A phenylalanine on one of the target's helices offers a broad, nonpolar ring for a binder to lean on, with leucines and other phenylalanines nearby. The target is a chaperone DnaJ C-terminal domain-containing protein from an unclassified Gemmatimonadota bacterium, possibly just one domain of it.

Target sequence: MDIHCTVPINIAQAVFGTRLKVRTLDGRRMVLKIPPGTSPGQKFRIRAQGVEKNGTRGDQLVEVTVSVPERLSPEQEELFKQFADRAGLKY

The starting binder, a 78-residue minibinder with three helices: MNDAKYKGKTMKELLLEMAPVAAKFYKKNAKNADSEESRKKAREKSLEEAKEEFKKLFGGNADAGEIGFKFFKLLMSS

Predicted structure:
């Protein structure tokens, strides 16, 4: 049986790629390479790290989500305010 | 801040539209990069090359597009 987990990455990691440390069922950490241009909701397979049943072992499927920062630096916040003003955003 | 919207889109959705554009240029510019320094240069070049495409995402509002590009670039530079 396959297992599923979800790992968030930030926008920079989605654009430029990254290497994630992912825990497997047996408690080990494995490195998952996330390529540049990864889309939200994209799934990556780690073979044979799922549940064993009747002599067959499933895989671990890692779904990647993309997050934005909850906190902005003062410089980032100022630019976003200017962007919102010029773009006509309401908040 | 994440509640702000542009043409019915959130900040997150706008950034996710910008990300593939930057990634396209990064894949090209990083193809022969063999050091962290060359990868840093490729990232910077890719964002700069993507600038005009980012402006198109804002419907020809060049002023909003330029500031949005600066915001995206600052997020990417950390």
């Amino acid at each position: 049986m396959d297992i599923h987990c979800t790992v968030p990455i930030n926008i920079a990691q989605a654009v430029f790629g990254t290497r994630l440390k992912v825990r497997t069922l047996d408690g080990r950490r494995m490195v998952l390479k996330i390529p540049p241009g990864t889309s939200p909701g994209q799934k990556f397979r780690i073979r044979a790290q799922g549940v064993e049943k009747n002599g067959t072992r499933g895989d671990q499927l890692v779904e990647v989500t993309v997050s934005v920062p909850e906190r902005l630096s003062p410089e980032q916040e100022e630019l976003f305010k200017q962007f919102a003003d010029r773009a006509g955003l309401k908040y | 801040m994440n509640d702000a919207k542009y043409k019915g889109k959130t900040m997150k959705e706008l950034l996710l539209e910008m990300a593939p554009v930057a990634a396209k240029f990064y894949k090209k510019n990083a193809k022969n990069a063999d050091s962290e320094e060359s990868r840093k240069k490729a990232r910077e070049k890719s964002l700069e090359e993507a600038k005009e495409e980012f402006k198109k995402l804002f419907g020809g509002n060049a002023d909003a597009g330029e500031i949005g590009f600066k915001f995206f670039k600052l997020l990417m530079s950390s």

All structures and outcomes here are computed predictions of binding, not measurements. Each mutant is built from and compared with the reference, the leading design at that point. Mutations are always in the binder.

## Mutant 1

What happens with Ala64 to Gln, Phe71 to Ala and Leu74 to Arg, all in helix 3? Ala64 touches target Arg86 and Ala87, Phe71 sits among target Leu72, Gln76, Leu79 and Phe80, and Leu74 meets target Glu75, Gln76 and Leu79.

Prediction: The calculation strongly disfavors this mutant and finds no reliable binding position. Losing the ring while adding polar groups probably spoils a greasy surface, though no single mutation can be blamed.

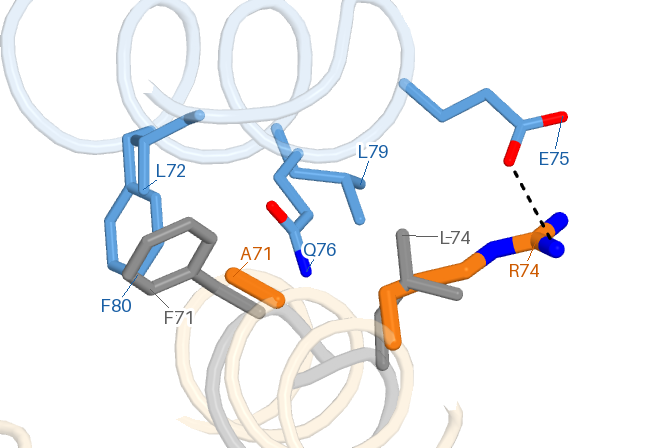
Leu74 to Arg and Phe71 to Ala near target Leu72, Glu75, Gln76, Leu79 and Phe80, with old side chains gray, new ones orange and target residues blue. Each close-up shows one of several predicted models, with close polar atoms joined by dashes; only those that persist from model to model count as bonds in the text.

## Mutant 2

How do Ile67 to Leu and Leu75 to Ile fare? In helix 3, Ile67 rests against target Gln82, Phe83 and Arg86, and Leu75 against target Pro69.

Prediction: The pair is favored and becomes the reference. Leu67 keeps the same partners, while Ile75 adds target Gln76. Both swaps only move a branch in the side chain, suggesting a better fit of shape.

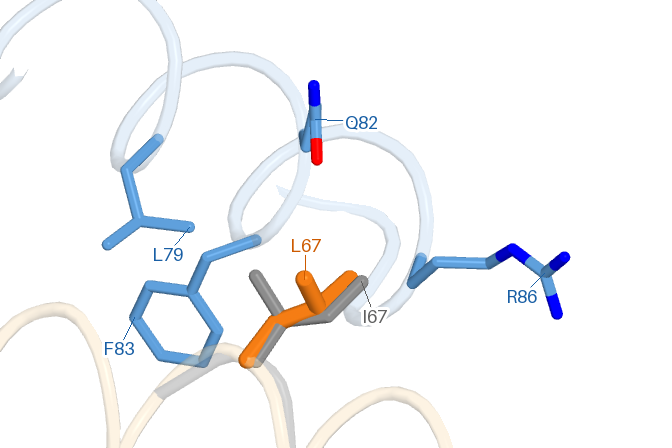
Ile67 to Leu beside target Leu79, Gln82, Phe83 and Arg86.

## Mutant 3

What does Ala23 to Gln do? This helix 1 alanine lies against target Val15.

Prediction: It is heavily disfavored. Gln23 touches target Gly37 instead of Val15. A long polar side chain probably fits poorly where a methyl group lets the helix sit close.

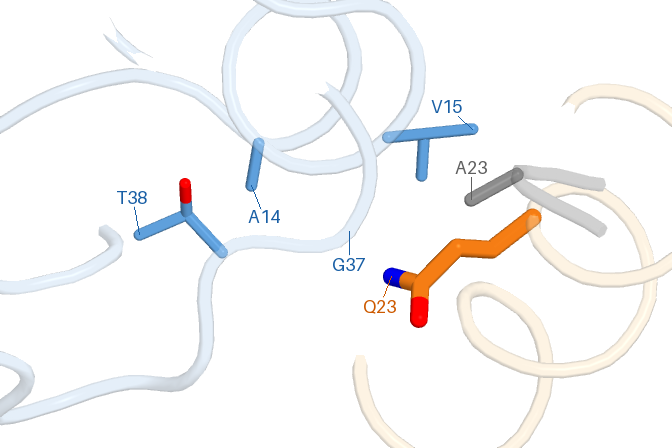
Ala23 to Gln near target Ala14, Val15, Gly37 and Thr38.

## Mutant 4

What follows from Arg43 to Ile in helix 2, where the arginine leans on target Phe16?

Prediction: The calculation disfavors it. Ile43 still touches Phe16, so the contacts do not explain the drop. Arginine's reach and the attraction of its charge to an aromatic ring may matter.

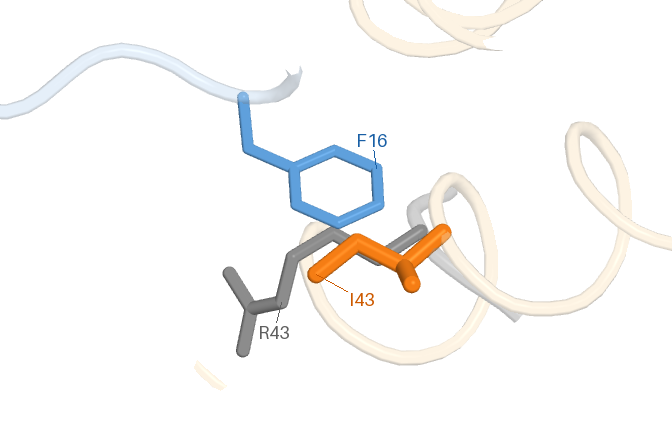
Arg43 to Ile beside target Phe16.

## Mutant 5

How do Leu67 to Tyr and Ile75 to Leu compare? Leu67 contacts target Gln82, Phe83 and Arg86, and Ile75 contacts target Pro69 and Gln76.

Prediction: The calculation has no real preference, and the reference stays. Both new residues keep those partners, although binder Asp63 loses its salt bridge to target Arg86. Position 67 seems to have room for a ring.

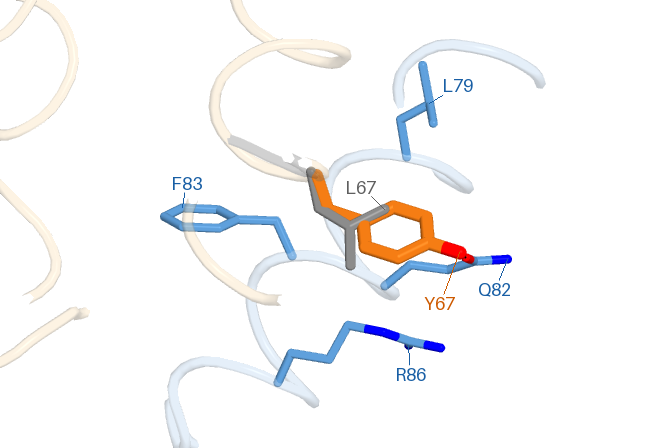
Leu67 to Tyr beside target Leu79, Gln82, Phe83 and Arg86.

## Mutant 6

What about Ala19 to Lys, Tyr26 to Asp and Asp63 to Glu? In helix 1, Ala19 grazes target Ile11 and Val15, and Tyr26 lies against target Phe16 and Pro36. In helix 3, Asp63 makes a salt bridge with target Arg86.

Prediction: This combination is sharply disfavored, with no dependable placement on the target. Burying charge is costly, so the new charges facing nonpolar residues are likelier causes than the conservative Glu63.

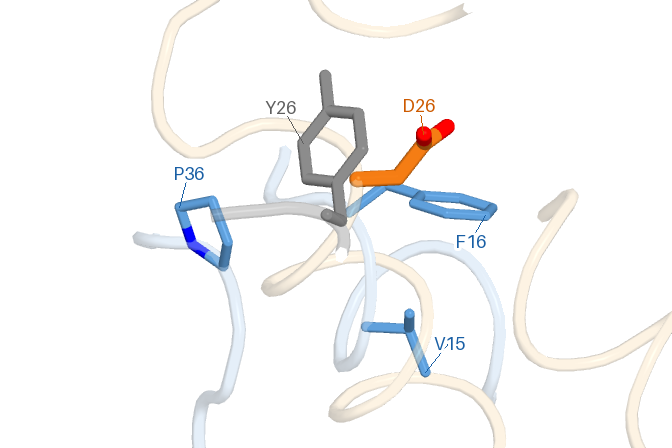
Tyr26 to Asp near target Val15, Phe16 and Pro36, with the mutant overlaid on the reference's pose.

## Mutant 7

What is the effect of Leu14 to Phe? This helix 1 leucine touches target Phe83.

Prediction: Strongly favored by the calculation, this mutant becomes the reference. Phe14 reaches both Phe83 and target Leu89. The binder's opening loop trades its Ala4 and Tyr6 contacts for backbone hydrogen bonds, from Gly8 to target Gly88 and from Lys9 to target Lys90. Binder Ala22 also meets target Val15. The larger ring plausibly fills a hydrophobic gap and helps align the neighboring loops.

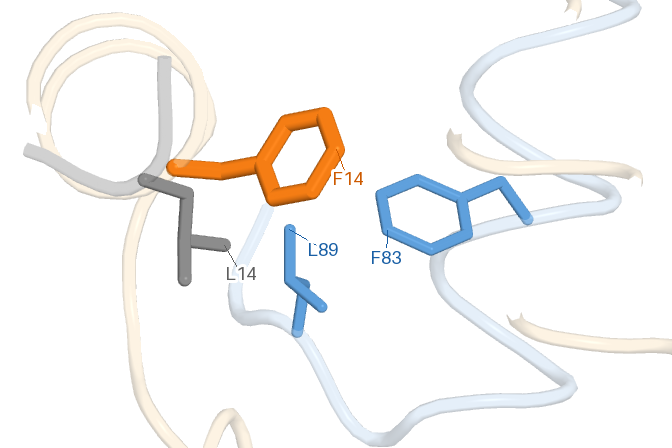
Leu14 to Phe beside target Phe83 and Leu89.

## Mutant 8

How does Leu67 to Ile fare alone, where leucine meets target Gln82, Phe83 and Arg86?

Prediction: It is disfavored. Ile67 keeps those partners and adds target Leu79, and binder Met11 gains target Val68, but binder Phe71 loses target Leu72. Branching next to the backbone may shift the helix and unseat that ring.

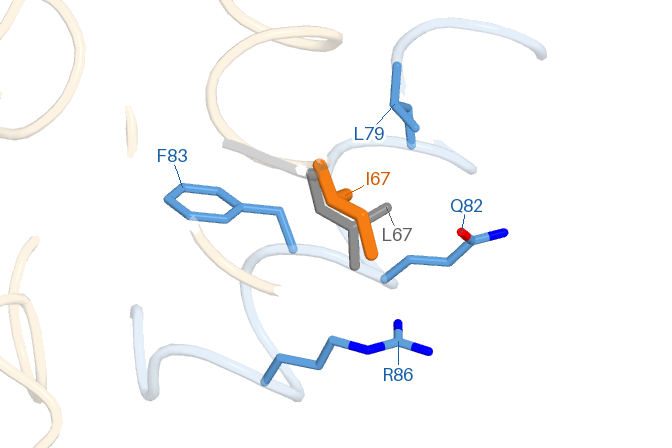
Leu67 to Ile beside target Leu79, Gln82, Phe83 and Arg86.

## Mutant 9

What comes of Phe14 to Leu, Leu67 to Ile and Leu74 to Ala? Phe14 spans target Phe83 and Leu89, Leu67 touches target Gln82, Phe83 and Arg86, and Leu74 touches target Glu75 and Gln76.

Prediction: The calculation disfavors them by a wide margin. Leu14 misses Leu89, Ile67 misses Arg86, and Ala74 offers only a backbone hydrogen bond to Gln76. The hydrogen bonds from binder Gly8 and Lys9 vanish, as expected if they depend on Phe14.

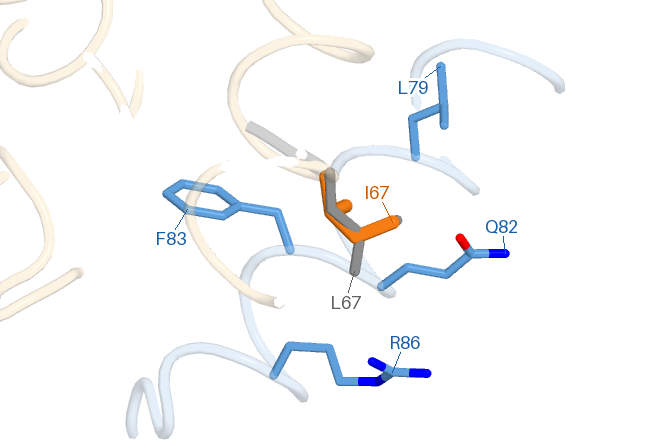
Leu67 to Ile, one of this mutant's changes, near target Leu79, Gln82, Phe83 and Arg86.

## Mutant 10

What does Phe71 to Ile do to the binder's hold on target Leu72, Gln76, Leu79 and Phe80?

Prediction: This single mutation is strongly disfavored. Ile71 reaches only Leu79 and Phe80, and the hydrogen bonds from binder Gly8 and Lys9 disappear. Being hydrophobic is apparently not enough: this hollow seems to need the ring's breadth.

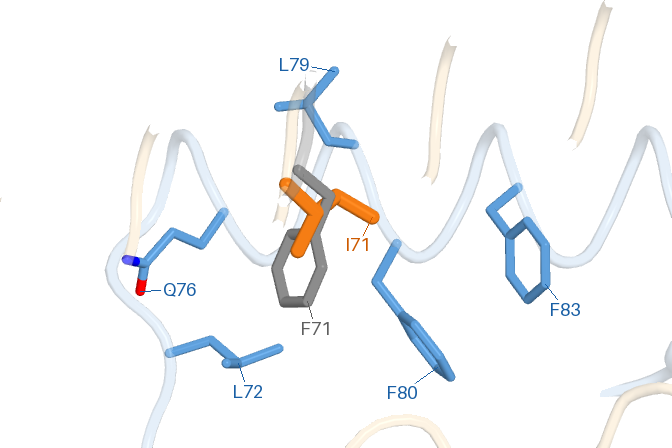
Phe71 to Ile among target Leu72, Gln76, Leu79, Phe80 and Phe83.

## Mutant 11

How do Ala19 to Leu and Ala64 to Pro fare? Ala19 only brushes target Ile11 and Val15, while Ala64 touches target Arg86.

Prediction: Together they are heavily disfavored. Leu19 settles against Val15, but Pro64 makes no lasting contact, and binder Leu15 loses target Val68. Proline may distort helix 3, although its effect cannot be separated from leucine's.

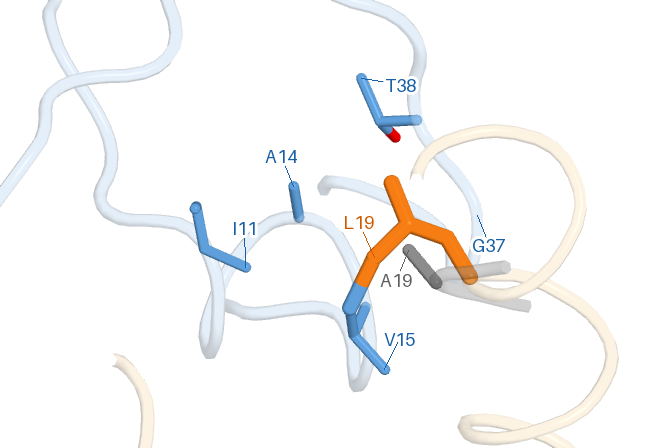
Ala19 to Leu near target Ile11, Ala14, Val15, Gly37 and Thr38, with the old binder overlaid on the new pose.

## Mutant 12

What happens with Phe14 to Leu and Leu67 to Met? Both old residues touch target Phe83, with Phe14 also reaching target Leu89, and Leu67 target Gln82 and Arg86.

Prediction: The mutant is strongly disfavored. Leu14 loses Leu89, Met67 loses Arg86, and the binder's Gly8 and Lys9 hydrogen bonds break. This mirrors mutant 7, pointing to the missing ring, though methionine may contribute.

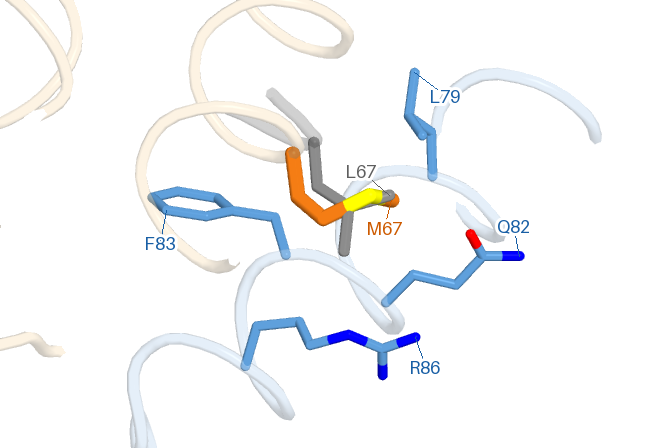
Leu67 to Met beside target Leu79, Gln82, Phe83 and Arg86.

## Mutant 13

What about Ala19 to Tyr, Lys55 to Val and Ala64 to Val? Ala19 skims target Ile11 and Val15, Lys55 in helix 2 has no consistent partner, and Ala64 meets target Arg86.

Prediction: The calculation favors this mutant, and all three mutations enter the reference. Tyr19 contacts target Ile11, Ala14, Val15, Gly37 and Val66 and hydrogen bonds to the backbone of target Thr38. Val64 adds target Phe83 and Ala87, while Val55 stays off the interface. Tyrosine seems suited to a greasy pocket with a polar rim, but the gain belongs to the set.

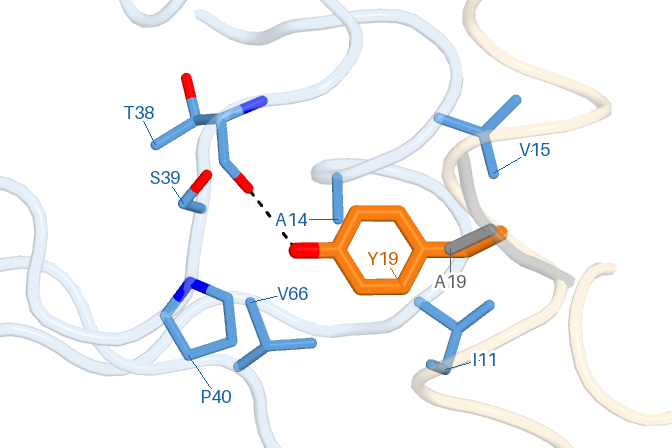
Ala19 to Tyr among target Ile11, Ala14, Val15, Thr38, Ser39, Pro40 and Val66.

## Mutant 14

What follows from Tyr26 to Ile, Phe72 to Met and Met76 to Val? Tyr26 touches target Phe16 and Pro36. In helix 3, Phe72 touches target Ile11, and Met76 covers target Ala12, Val15 and Phe16.

Prediction: The calculation comes out strongly against them. Ile26 keeps its partners and Val76 adds Ile11, but Met72 loses its hold. Binder Ala22 and Leu47 also leave Val15 and Phe16, respectively. Smaller side chains probably loosen the cluster around this patch.

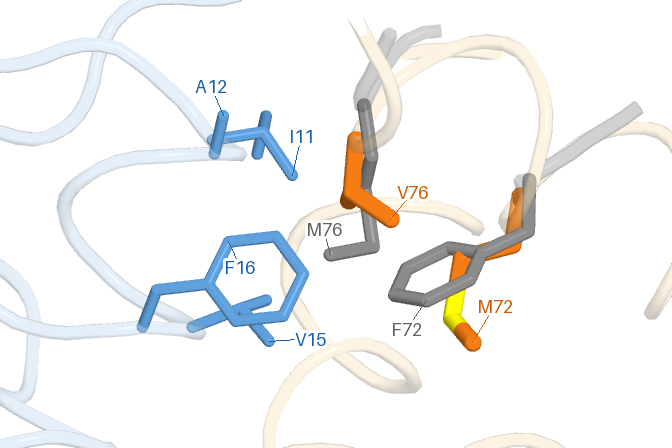
Met76 to Val and Phe72 to Met near target Ile11, Ala12, Val15 and Phe16.

## Mutant 15

How do Gly8 to Lys, Tyr19 to Lys and Ile75 to Gln fare? The Gly8 backbone bonds to target Gly88, Tyr19 fills the pocket by target Val15 and Thr38, and Ile75 touches target Ile11, Pro69 and Gln76.

Prediction: They are sharply disfavored, and no convincing complex emerges. Lys19 and Gln75 would bring polar groups to largely nonpolar surfaces, and the loop may need glycine's flexibility. Any of these could be responsible.

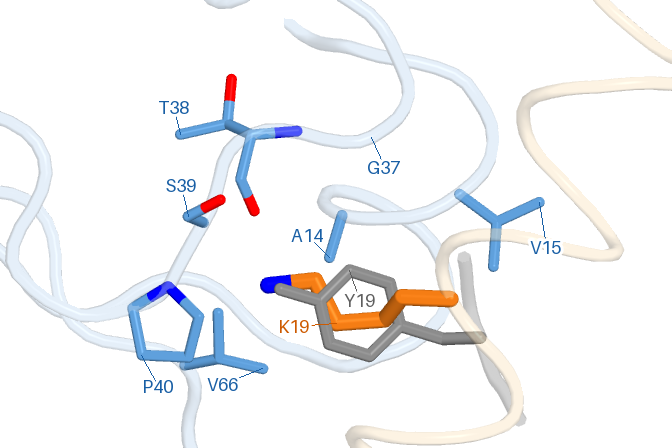
Tyr19 to Lys near target Ala14, Val15, Gly37, Thr38 and Val66, with the mutant overlaid on the reference's pose.

## Mutant 16

What is the result of Tyr19 to Ala, Leu67 to Ile and Ile75 to Leu? Tyr19 occupies the pocket by target Val15 and Thr38, Leu67 meets target Gln82 and Phe83, and Ile75 meets target Ile11, Pro69 and Gln76.

Prediction: This mutant is disfavored. Ala19 just grazes Val15, Ile67 keeps its partners, and Leu75 retains only Pro69. New hydrogen bonds from binder Asn2 and Asp3 do not compensate. The emptied pocket probably matters, but Ile67 is also disfavored alone.

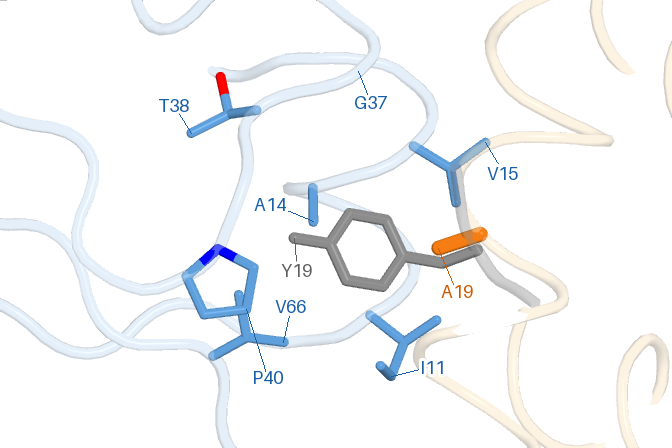
Tyr19 to Ala among target Ile11, Ala14, Val15, Gly37, Thr38, Pro40 and Val66.

## Mutant 17

What do Phe14 to Asn and Phe71 to Asp do? Phe14 lies against target Phe83 and Leu89, and Phe71 against target Leu72, Gln76, Leu79 and Phe80.

Prediction: The pair is heavily disfavored, leaving the binder's position uncertain. Small polar side chains presumably cannot replace rings on these greasy surfaces, especially when one is charged.

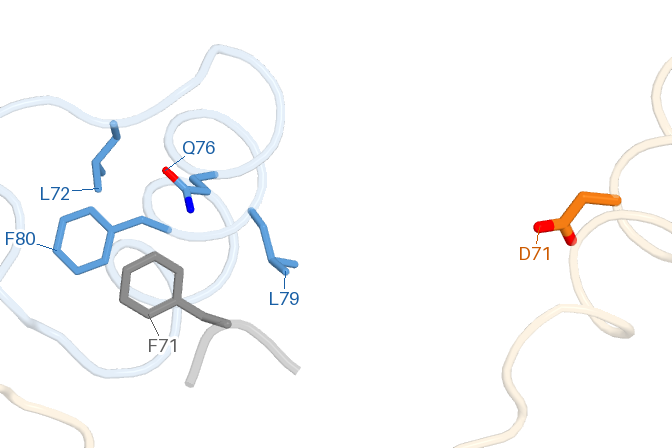
Phe71 to Asp near target Leu72, Gln76, Leu79 and Phe80, with the mutant overlaid on the reference's pose.

## What the target wants

Mutant 13 is the best design overall, strongly favored over the start and with a confidently predicted interface. It carries Leu14 to Phe, Ala19 to Tyr, Lys55 to Val, Ala64 to Val, Ile67 to Leu and Leu75 to Ile.

Final sequence: MNDAKYKGKTMKEFLLEMYPVAAKFYKKNAKNADSEESRKKAREKSLEEAKEEFVKLFGGNADVGELGFKFFKLIMSS

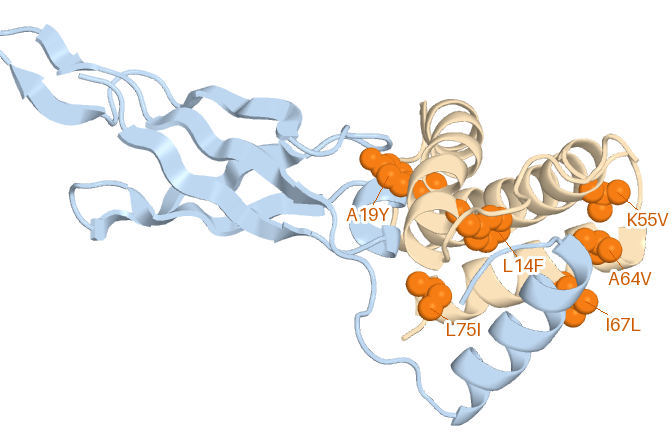
The final complex, with the target pale blue, the binder pale orange and side chains that differ from the start as orange spheres.

The predictions favor phenylalanine at binder position 14, against target Phe83 and Leu89, and at 71, against target Leu72, Leu79 and Phe80. Single mutations support both choices. They also favor leucine over isoleucine at 67, a small alanine at 23 against target Val15, and arginine over isoleucine at 43 beside target Phe16.

On evidence from combined mutations only, they favor binder Tyr19, pairing a ring with a hydrogen bond to target Thr38, and nonpolar Val64 and Ile75. They likewise favor keeping bulky Tyr26, Phe72 and Met76 around target Ile11 and Phe16, and the loop backbone at Gly8 and Lys9 that bonds to target Gly88 and Lys90.

The predictions argue against shrinking the rings at 14 and 71, crowding position 23 and placing charged or small polar groups against the hydrophobic patches, and more tentatively against proline at 64.